Reshaping a nanobody against a bacterial response regulator

The starting design is a 122-residue nanobody, modelled lying across a helix of a response regulator from Lichenicola cladoniae, with its CDR3 loop reaching over to a neighbouring strand.

Target sequence: MTKFGPRVLVADDEGLVLMVMAMALEDAGYEVLTACDGAEALALIEHPDQIRLVVTDINMPAFNGFDVAKRARERHPGLPIVFVTALPDQVYARVNGEPFHCLPKPFALQRLVTTVDEMLAEL

Starting nanobody: QVQLVESGGGSVQAGGSLRLSCAASGSTSSINVMGWYRQAPGKQRELVAAIDTDGNTMYADFVKGRFTISRDNAKNTVYLQMNSLKPEDTAVYYCKAYTPKGRRIGDNLHYWGQGTQVTVSS

Here is the predicted structure of the unmutated complex.
């Protein structure tokens, strides 16, 4: 019996940041999967039941957020991606052709929630 | 099951200080993150500060060094020291505890305190 809204994957190797983002999205009604590194994120992408959006930090061990985004889009074309980064200009230099959102660190958690809400509303 | 009891709210003049406390009781060994949120009239509830079991902290940008979150593990209590208070800090402050159960399906438990009023007069 499912009590939650759309499923969102959140990946960040800073444990408190990861948990705080997950808390905010769960408070907003989303079903959240968490990954503490790129390898966990990739594993969840390979076998997801309907992940609707990915929030990912860029600097993570094993596979970075760009690797996560690339694999997510290969597996699920058009999957919405939100990057969370201290250096947003590097995102624009590295990501070609596909739409994404970028939240510069530090950010208000309400901005994360509204960004996710808006991207999923375009469905 | 977790219960949260807040204390320390009240009225102060701008520039003053308050110390909020939140005592957790019940099945507290599963609590991973505790934090403080606030809600001003007509606004959405927002994170003020959070702390994990290892003592790592995170603060909202509007705090700008004026507030300090801390915890006493022996008492299962978290504190929010609020200095240099401004009228815009007027809000109900809520304690929150977060007890994650798993990574795959979001059935994590969120516990809220009843809230304590903070009023800052100019």
């Amino acid at each position: 019996m499912t009590k939650f809204g759309p499923r969102v994957l959140v990946a960040d190797d800073e444990g408190l940041v990861l948990m705080v983002m997950a808390m905010a999205l769960e408070d907003a009604g989303y079903e959240v999967l968490t990954a503490c590194d790129g390898a966990e994120a990739l594993a969840l992408i390979e076998h997801p039941d309907q992940i609707r959006l990915v929030v990912t930090d860029i600097n993570m061990p094993a596979f970075n957020g760009f690797d996560v985004a690339k694999r997510a889009r290969e597996r699920h074309p058009g999957l919405p991606i939100v990057f969370v980064t201290a250096l947003p200009d590097q995102v624009y230099a590295r990501v070609n052709g596909e739409p994404f959102h970028c939240l510069p660190k530090p950010f208000a958690l309400q901005r994360l929630v509204t960004t996710v809400d808006e991207m999923l509303a375009e469905l | 099951q977790v219960q949260l009891v807040e204390s320390g709210g009240g009225s102060v003049q701008a520039g003053g200080s308050l110390r909020l406390s939140c005592a957790a009781s019940g099945s507290t060994s599963s609590i991973n993150v505790m934090g403080w949120y606030r809600q001003a009239p007509g606004k959405q509830r927002e994170l003020v500060a959070a702390i994990d079991t290892d003592g790592n902290t995170m603060y909202a940008d509007f705090v700008k060094g004026r507030f300090t979150i801390s915890r006493d593990n022996a008492k299962n209590t978290v504190y929010l020291q609020m200095n240099s208070l401004k009228p815009e800090d007027t809000a109900v402050y809520y304690c929150k505890a977060y007890t994650p159960k798993g990574r795959r399906i979001g059935d994590n438990l969120h516990y809220w305190g009843q809230g304590t009023q903070v009023t800052v007069s100019s």

Residues are numbered sequentially along each chain, without an antibody numbering scheme. All structures and changes in binding described here are computed, and none has been checked by experiment.

The binder's V33, Y37, M58, Y98 and P100 cover a hydrophobic patch formed by the target's L16, M19, V20 and M23. Beside it, the binder's Y98, N108 and H110 hydrogen bond to target E26, and its K96 pairs with target D27. Farther along, binder R103 meets target T34 and E40. Each step makes substitutions in the template, the best design so far, and is compared with it.

What happens when G106P, D107F and N108Y are made together in CDR3? The model predicts a large loss. In the template, G106 and D107 have no lasting contact with the target, while N108 hydrogen bonds to target E26. The variant cannot be placed reliably. Proline may restrict a turn that glycine allows, or tyrosine may be too bulky beside E26, but the effects cannot be separated.

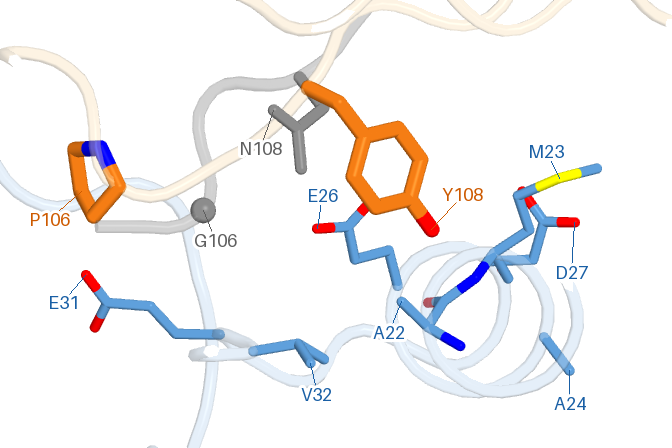
N108Y and G106P overlaid on the template's pose near target E26, D27 and E31, with old side chains gray, new ones orange and target residues blue. In every panel, a dashed line is a polar contact in that particular model; the text follows the consensus of the predictions, so the two can differ.

Does L109D, which puts a charge into the binder's CDR3, make a difference? It is predicted to be harmless, though no gain, so the template stays. Neither the leucine nor the aspartate keeps up a contact with the target.

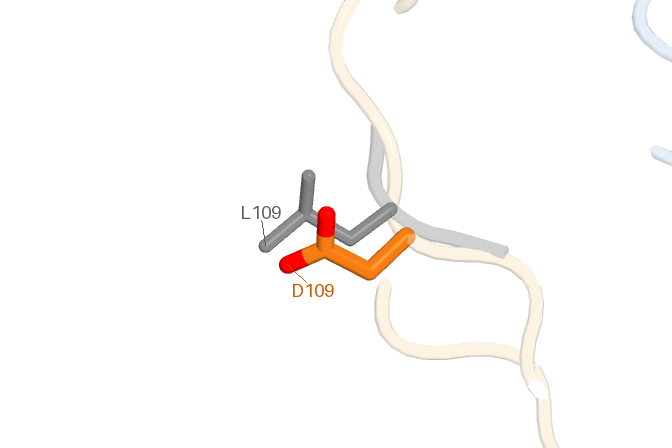
The binder's L109D, with no target residue close enough to be drawn.

How about D52N in CDR2, with P100R and H110M in CDR3? This variant is far less likely to bind, by the model, and has no dependable pose. The template's D52 only grazes target L16, P100 rests on target M19, and H110 lies against target M23 while hydrogen bonding to E26. Methionine cannot supply that bond, and arginine brings charge to a greasy spot, so either could contribute.

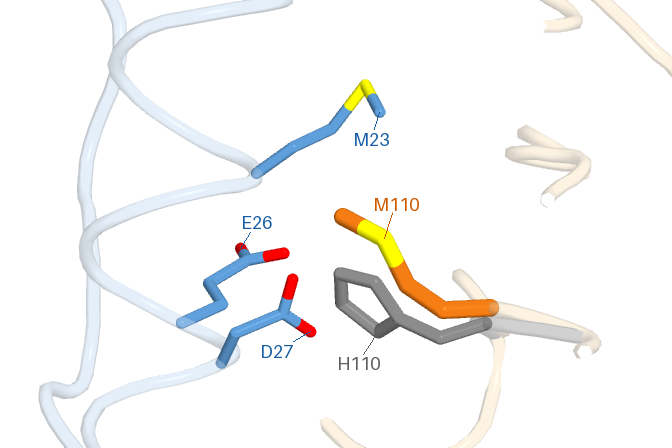
H110M overlaid on the template's pose, beside target M23, E26 and D27.

What follows from T57I in CDR2, plus Y98W and R103E in CDR3? They are predicted to diminish binding sharply. T57 hardly reaches target L16, but Y98 covers target M19 and M23 and hydrogen bonds to E26, and R103 forms a salt bridge with target E40. The new pose is too uncertain to read. Plausibly, tryptophan misses the tyrosine's hydroxyl and glutamate repels E40.

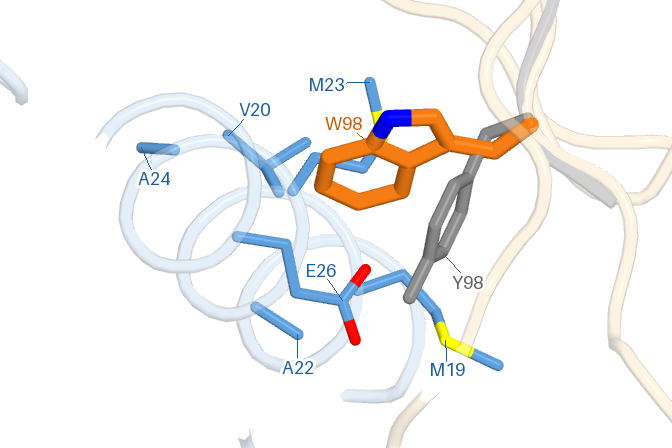
Y98W overlaid on the template's pose, near target M19, M23 and E26.

Where do the CDR3 substitutions I105T, D107R and N108D lead? They lead to a large predicted loss. Before the change, I105 leans on target E31, D107 has no regular partner, and N108 bonds to target E26. Afterwards the model finds no convincing placement. Aspartate would face E26 with a like charge and no amide to donate a hydrogen bond, although it is not tested alone.

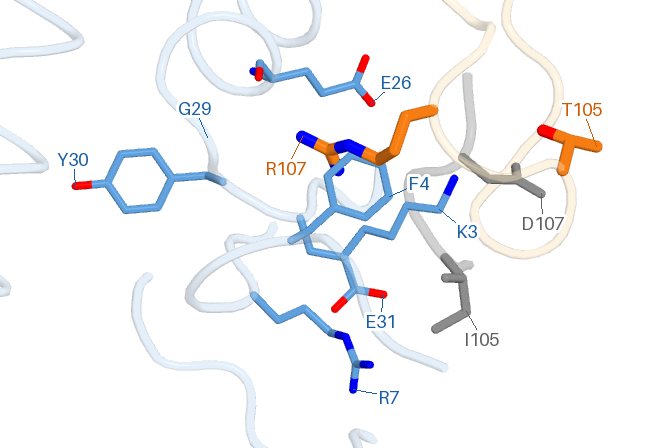
I105T and D107R overlaid on the template's pose, near target R7, E26 and E31.

And D52L in CDR2, combined with Y98L and P100K in CDR3? The trio is predicted to be very harmful, leaving the pose unresolved. D52 has little contact to lose, whereas Y98 and P100 both sit on target M19. Leucine cannot make the tyrosine's bond to target E26, and lysine may suit the methionine surface poorly.

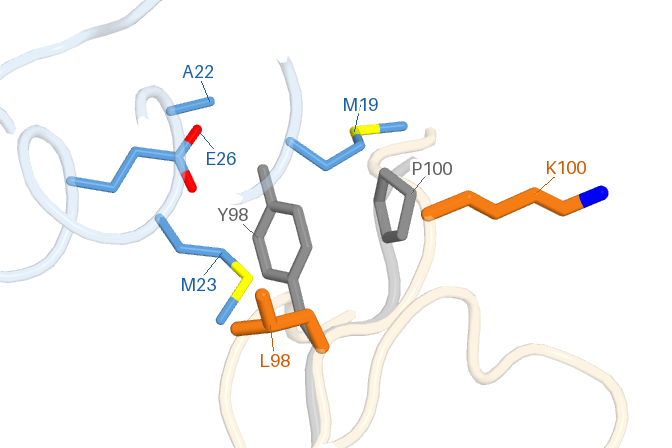
Y98L and P100K overlaid on the template's pose, by target M19, M23 and E26.

What comes of one substitution in each CDR, namely N32D, I51L and P100M? This design is more likely to bind, by the model, and becomes the template. D32 settles against target M19, which asparagine only brushed, and M100 takes over the proline's contact with that residue. L51, like the isoleucine, scarcely meets target L16. Elsewhere, binder D52 now rests on L16, while binder V33 loses target M23. A flexible, nonpolar methionine may mould well to M19, but the credit belongs to the group.

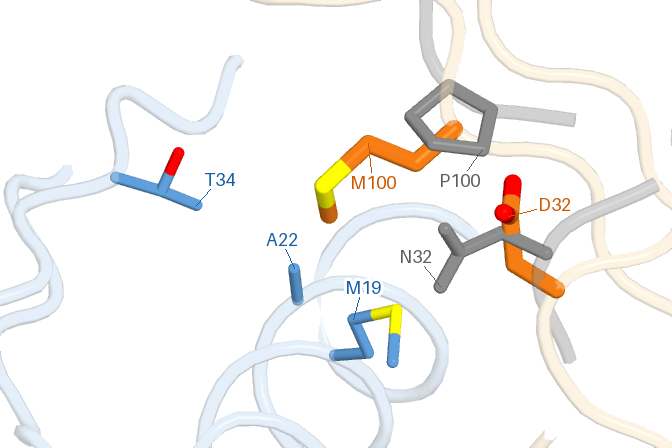
P100M and N32D, with target M19, A22 and T34.

What does Y98L do by itself in CDR3? It is predicted to diminish binding greatly, and no trustworthy pose remains. Tyrosine lays its ring across target M19 and M23 and offers its hydroxyl to E26. Leucine is hydrophobic too, but shorter and without a polar tip, so this site appears to need more than a greasy side chain. This substitution could by itself account for the loss in the earlier trio that contains it.

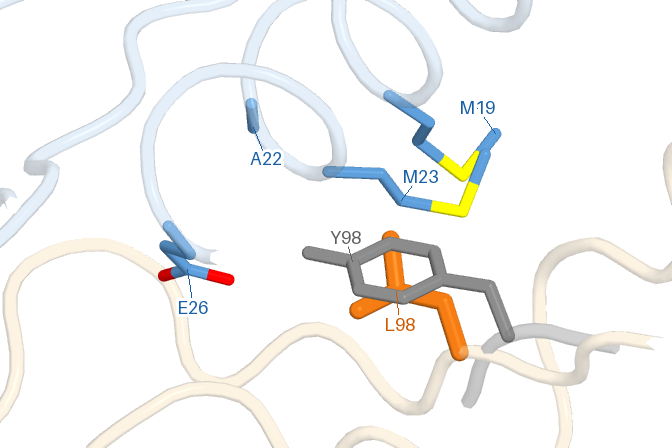
Y98L, beside target M19, A22, M23 and E26.

How does the binder fare with V33I in CDR1, T57K in CDR2 and H110F in CDR3? The result is a large predicted loss, with no clear pose. In the template, V33 nestles against target L16 and M19, T57 is peripheral, and H110 hydrogen bonds to target E26 and D27. Phenylalanine keeps a ring but lacks the nitrogens for those bonds, and isoleucine might crowd the valine's place. Neither explanation is isolated.

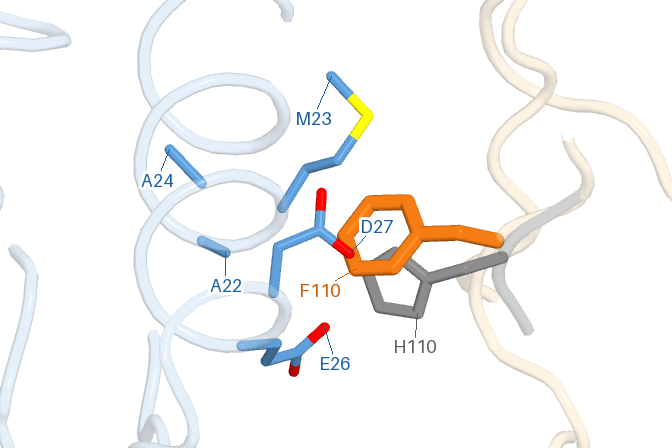
H110F overlaid on the template's pose, near target M23, E26 and D27.

What about Y98R, R103L and I105V, all in CDR3? By the model, the variant is much less likely to bind and cannot be positioned with confidence. It gives up the ring that covers target M19 and M23, as well as the arginine that holds target T34 and E40. It also shortens the side chain lying against target F4 and E31. Arginine at 98 could in principle pair with target E26, but any such benefit does not rescue this combination.

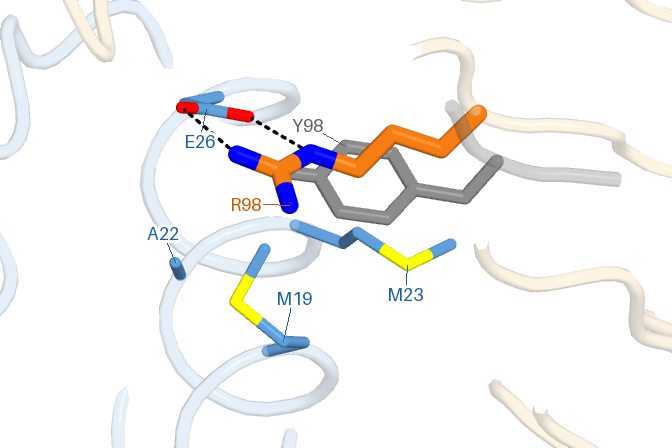
Y98R, with target M19, A22, M23 and E26.

Does adding a side chain to CDR3 with G102T matter? It is predicted to boost binding, and is carried into the template. Neither glycine nor threonine holds a contact with the target here. The neighbours change instead: binder R103 now presses on target T34, and binder R104 and I105 on target L33. Threonine allows fewer backbone shapes than glycine, so it may steady the loop along the target's strand.

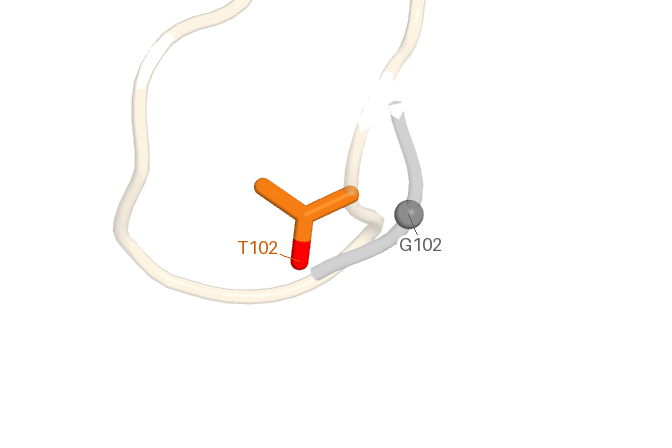
G102T, with no target residue near enough to be shown.

What is the effect of V33A in CDR1? It is predicted to be strongly harmful. Valine fits against target L16 and M19, and with alanine the model no longer settles on a pose. Removing its methyl groups probably leaves a gap in the hydrophobic centre of the interface.

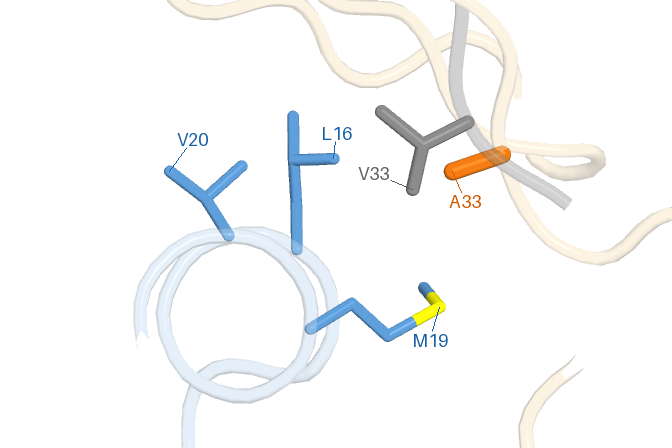
V33A, facing target L16, M19 and V20.

How do R104Y, I105D and L109T play out in CDR3? They bring a large predicted loss. Tyrosine keeps the arginine's packing on target L33 and L44, but loses its salt bridge to E40 and its hydrogen bond to the T34 backbone. D105 abandons the isoleucine's contacts with target R7, E31 and L33, while binder position 109 stays out of contact. Binder R103 gains packing on target E40 but loses backbone hydrogen bonds with T34, suggesting that the loop loosens from the strand.

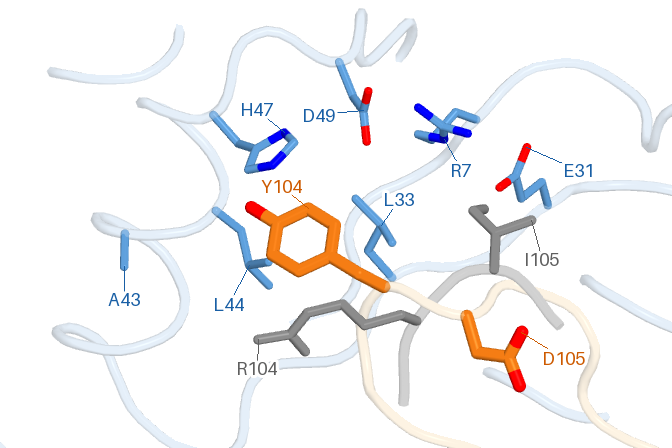
R104Y and I105D, near target R7, E31, L33 and L44.

What does the binder's L109T do alone? It is predicted to be harmful, though less so than the preceding trio. Neither side chain stays in touch with the target, yet binder R103 loses packing and backbone hydrogen bonds with target T34. The effect is presumably indirect. Aspartate was tolerated here on an earlier template, so loss of hydrophobicity is not a sufficient explanation, and the contacts leave the cause open.

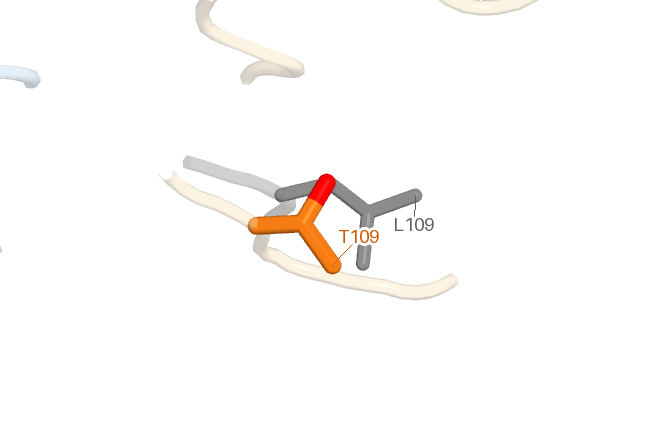
The binder's L109T, with no target residue within drawing range.

Does K101R, exchanging one positive CDR3 residue for another, change anything? It is predicted to be harmless, without improving on the template, and is not kept. Neither residue has a persistent partner on the target, and the charge is preserved.

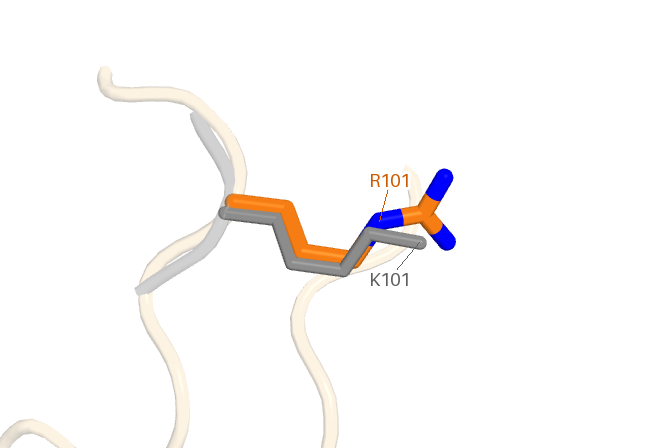
K101R, with no target residue close enough to appear.

What if M58F in CDR2 accompanies R104Y and I105D in CDR3? The combination is predicted to diminish binding. Phenylalanine keeps the methionine's contacts with target L16 and V20 and trades V17 for target L109. Y104 and D105 both lose hold of the target, and binder R103 loses backbone bonds to target T34. Binder V33 and M100 gain contacts with target M23 and T34 respectively, while binder D61 leaves target P106. Both variants containing R104Y and I105D weaken the grip on the strand, which points toward that pair and leaves M58F's own effect unknown.

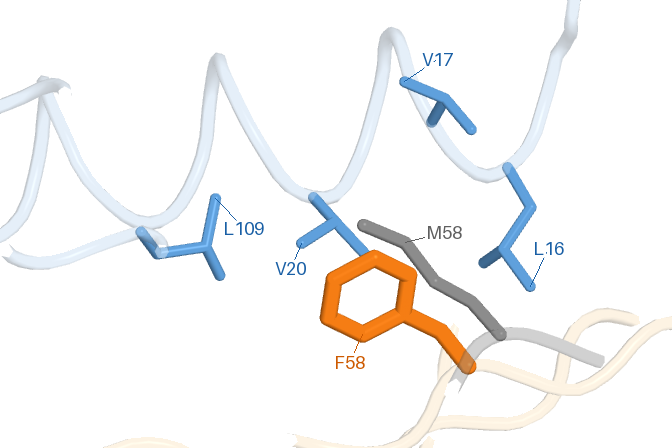
M58F, among target L16, V17, V20 and L109.

The best design overall carries N32D, I51L, P100M and G102T. By the model it is far more likely to bind than the starting design, although its interface is predicted with only moderate confidence.

Its sequence is: QVQLVESGGGSVQAGGSLRLSCAASGSTSSIDVMGWYRQAPGKQRELVAALDTDGNTMYADFVKGRFTISRDNAKNTVYLQMNSLKPEDTAVYYCKAYTMKTRRIGDNLHYWGQGTQVTVSS

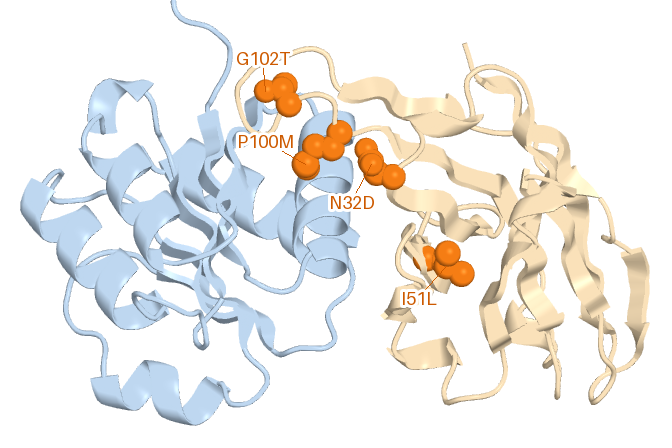
The whole final complex, with the target pale blue, the binder pale orange and the side chains that differ from the start as orange spheres.

The predictions favor a binder that covers the target's L16, M19, V20 and M23 with well-fitted hydrophobic side chains: valine at 33 and tyrosine at 98, supported by Y37, M58 and M100. The target's acidic E26 and D27 appear to want hydrogen bond donors and positive charge, supplied by the binder's Y98, N108, H110 and K96. Along the target's strand, the predictions favor arginines at 103 and 104 to reach T34 and E40, isoleucine at 105 against L33, and threonine at 102, apparently to steady the loop.

The clearest things to avoid are alanine at binder position 33, leucine at 98 and threonine at 109. On the weaker evidence of combined substitutions, the predictions also disfavor positive charge at 100, removing the donors at 108 and 110, and placing acidic side chains opposite the target's acids.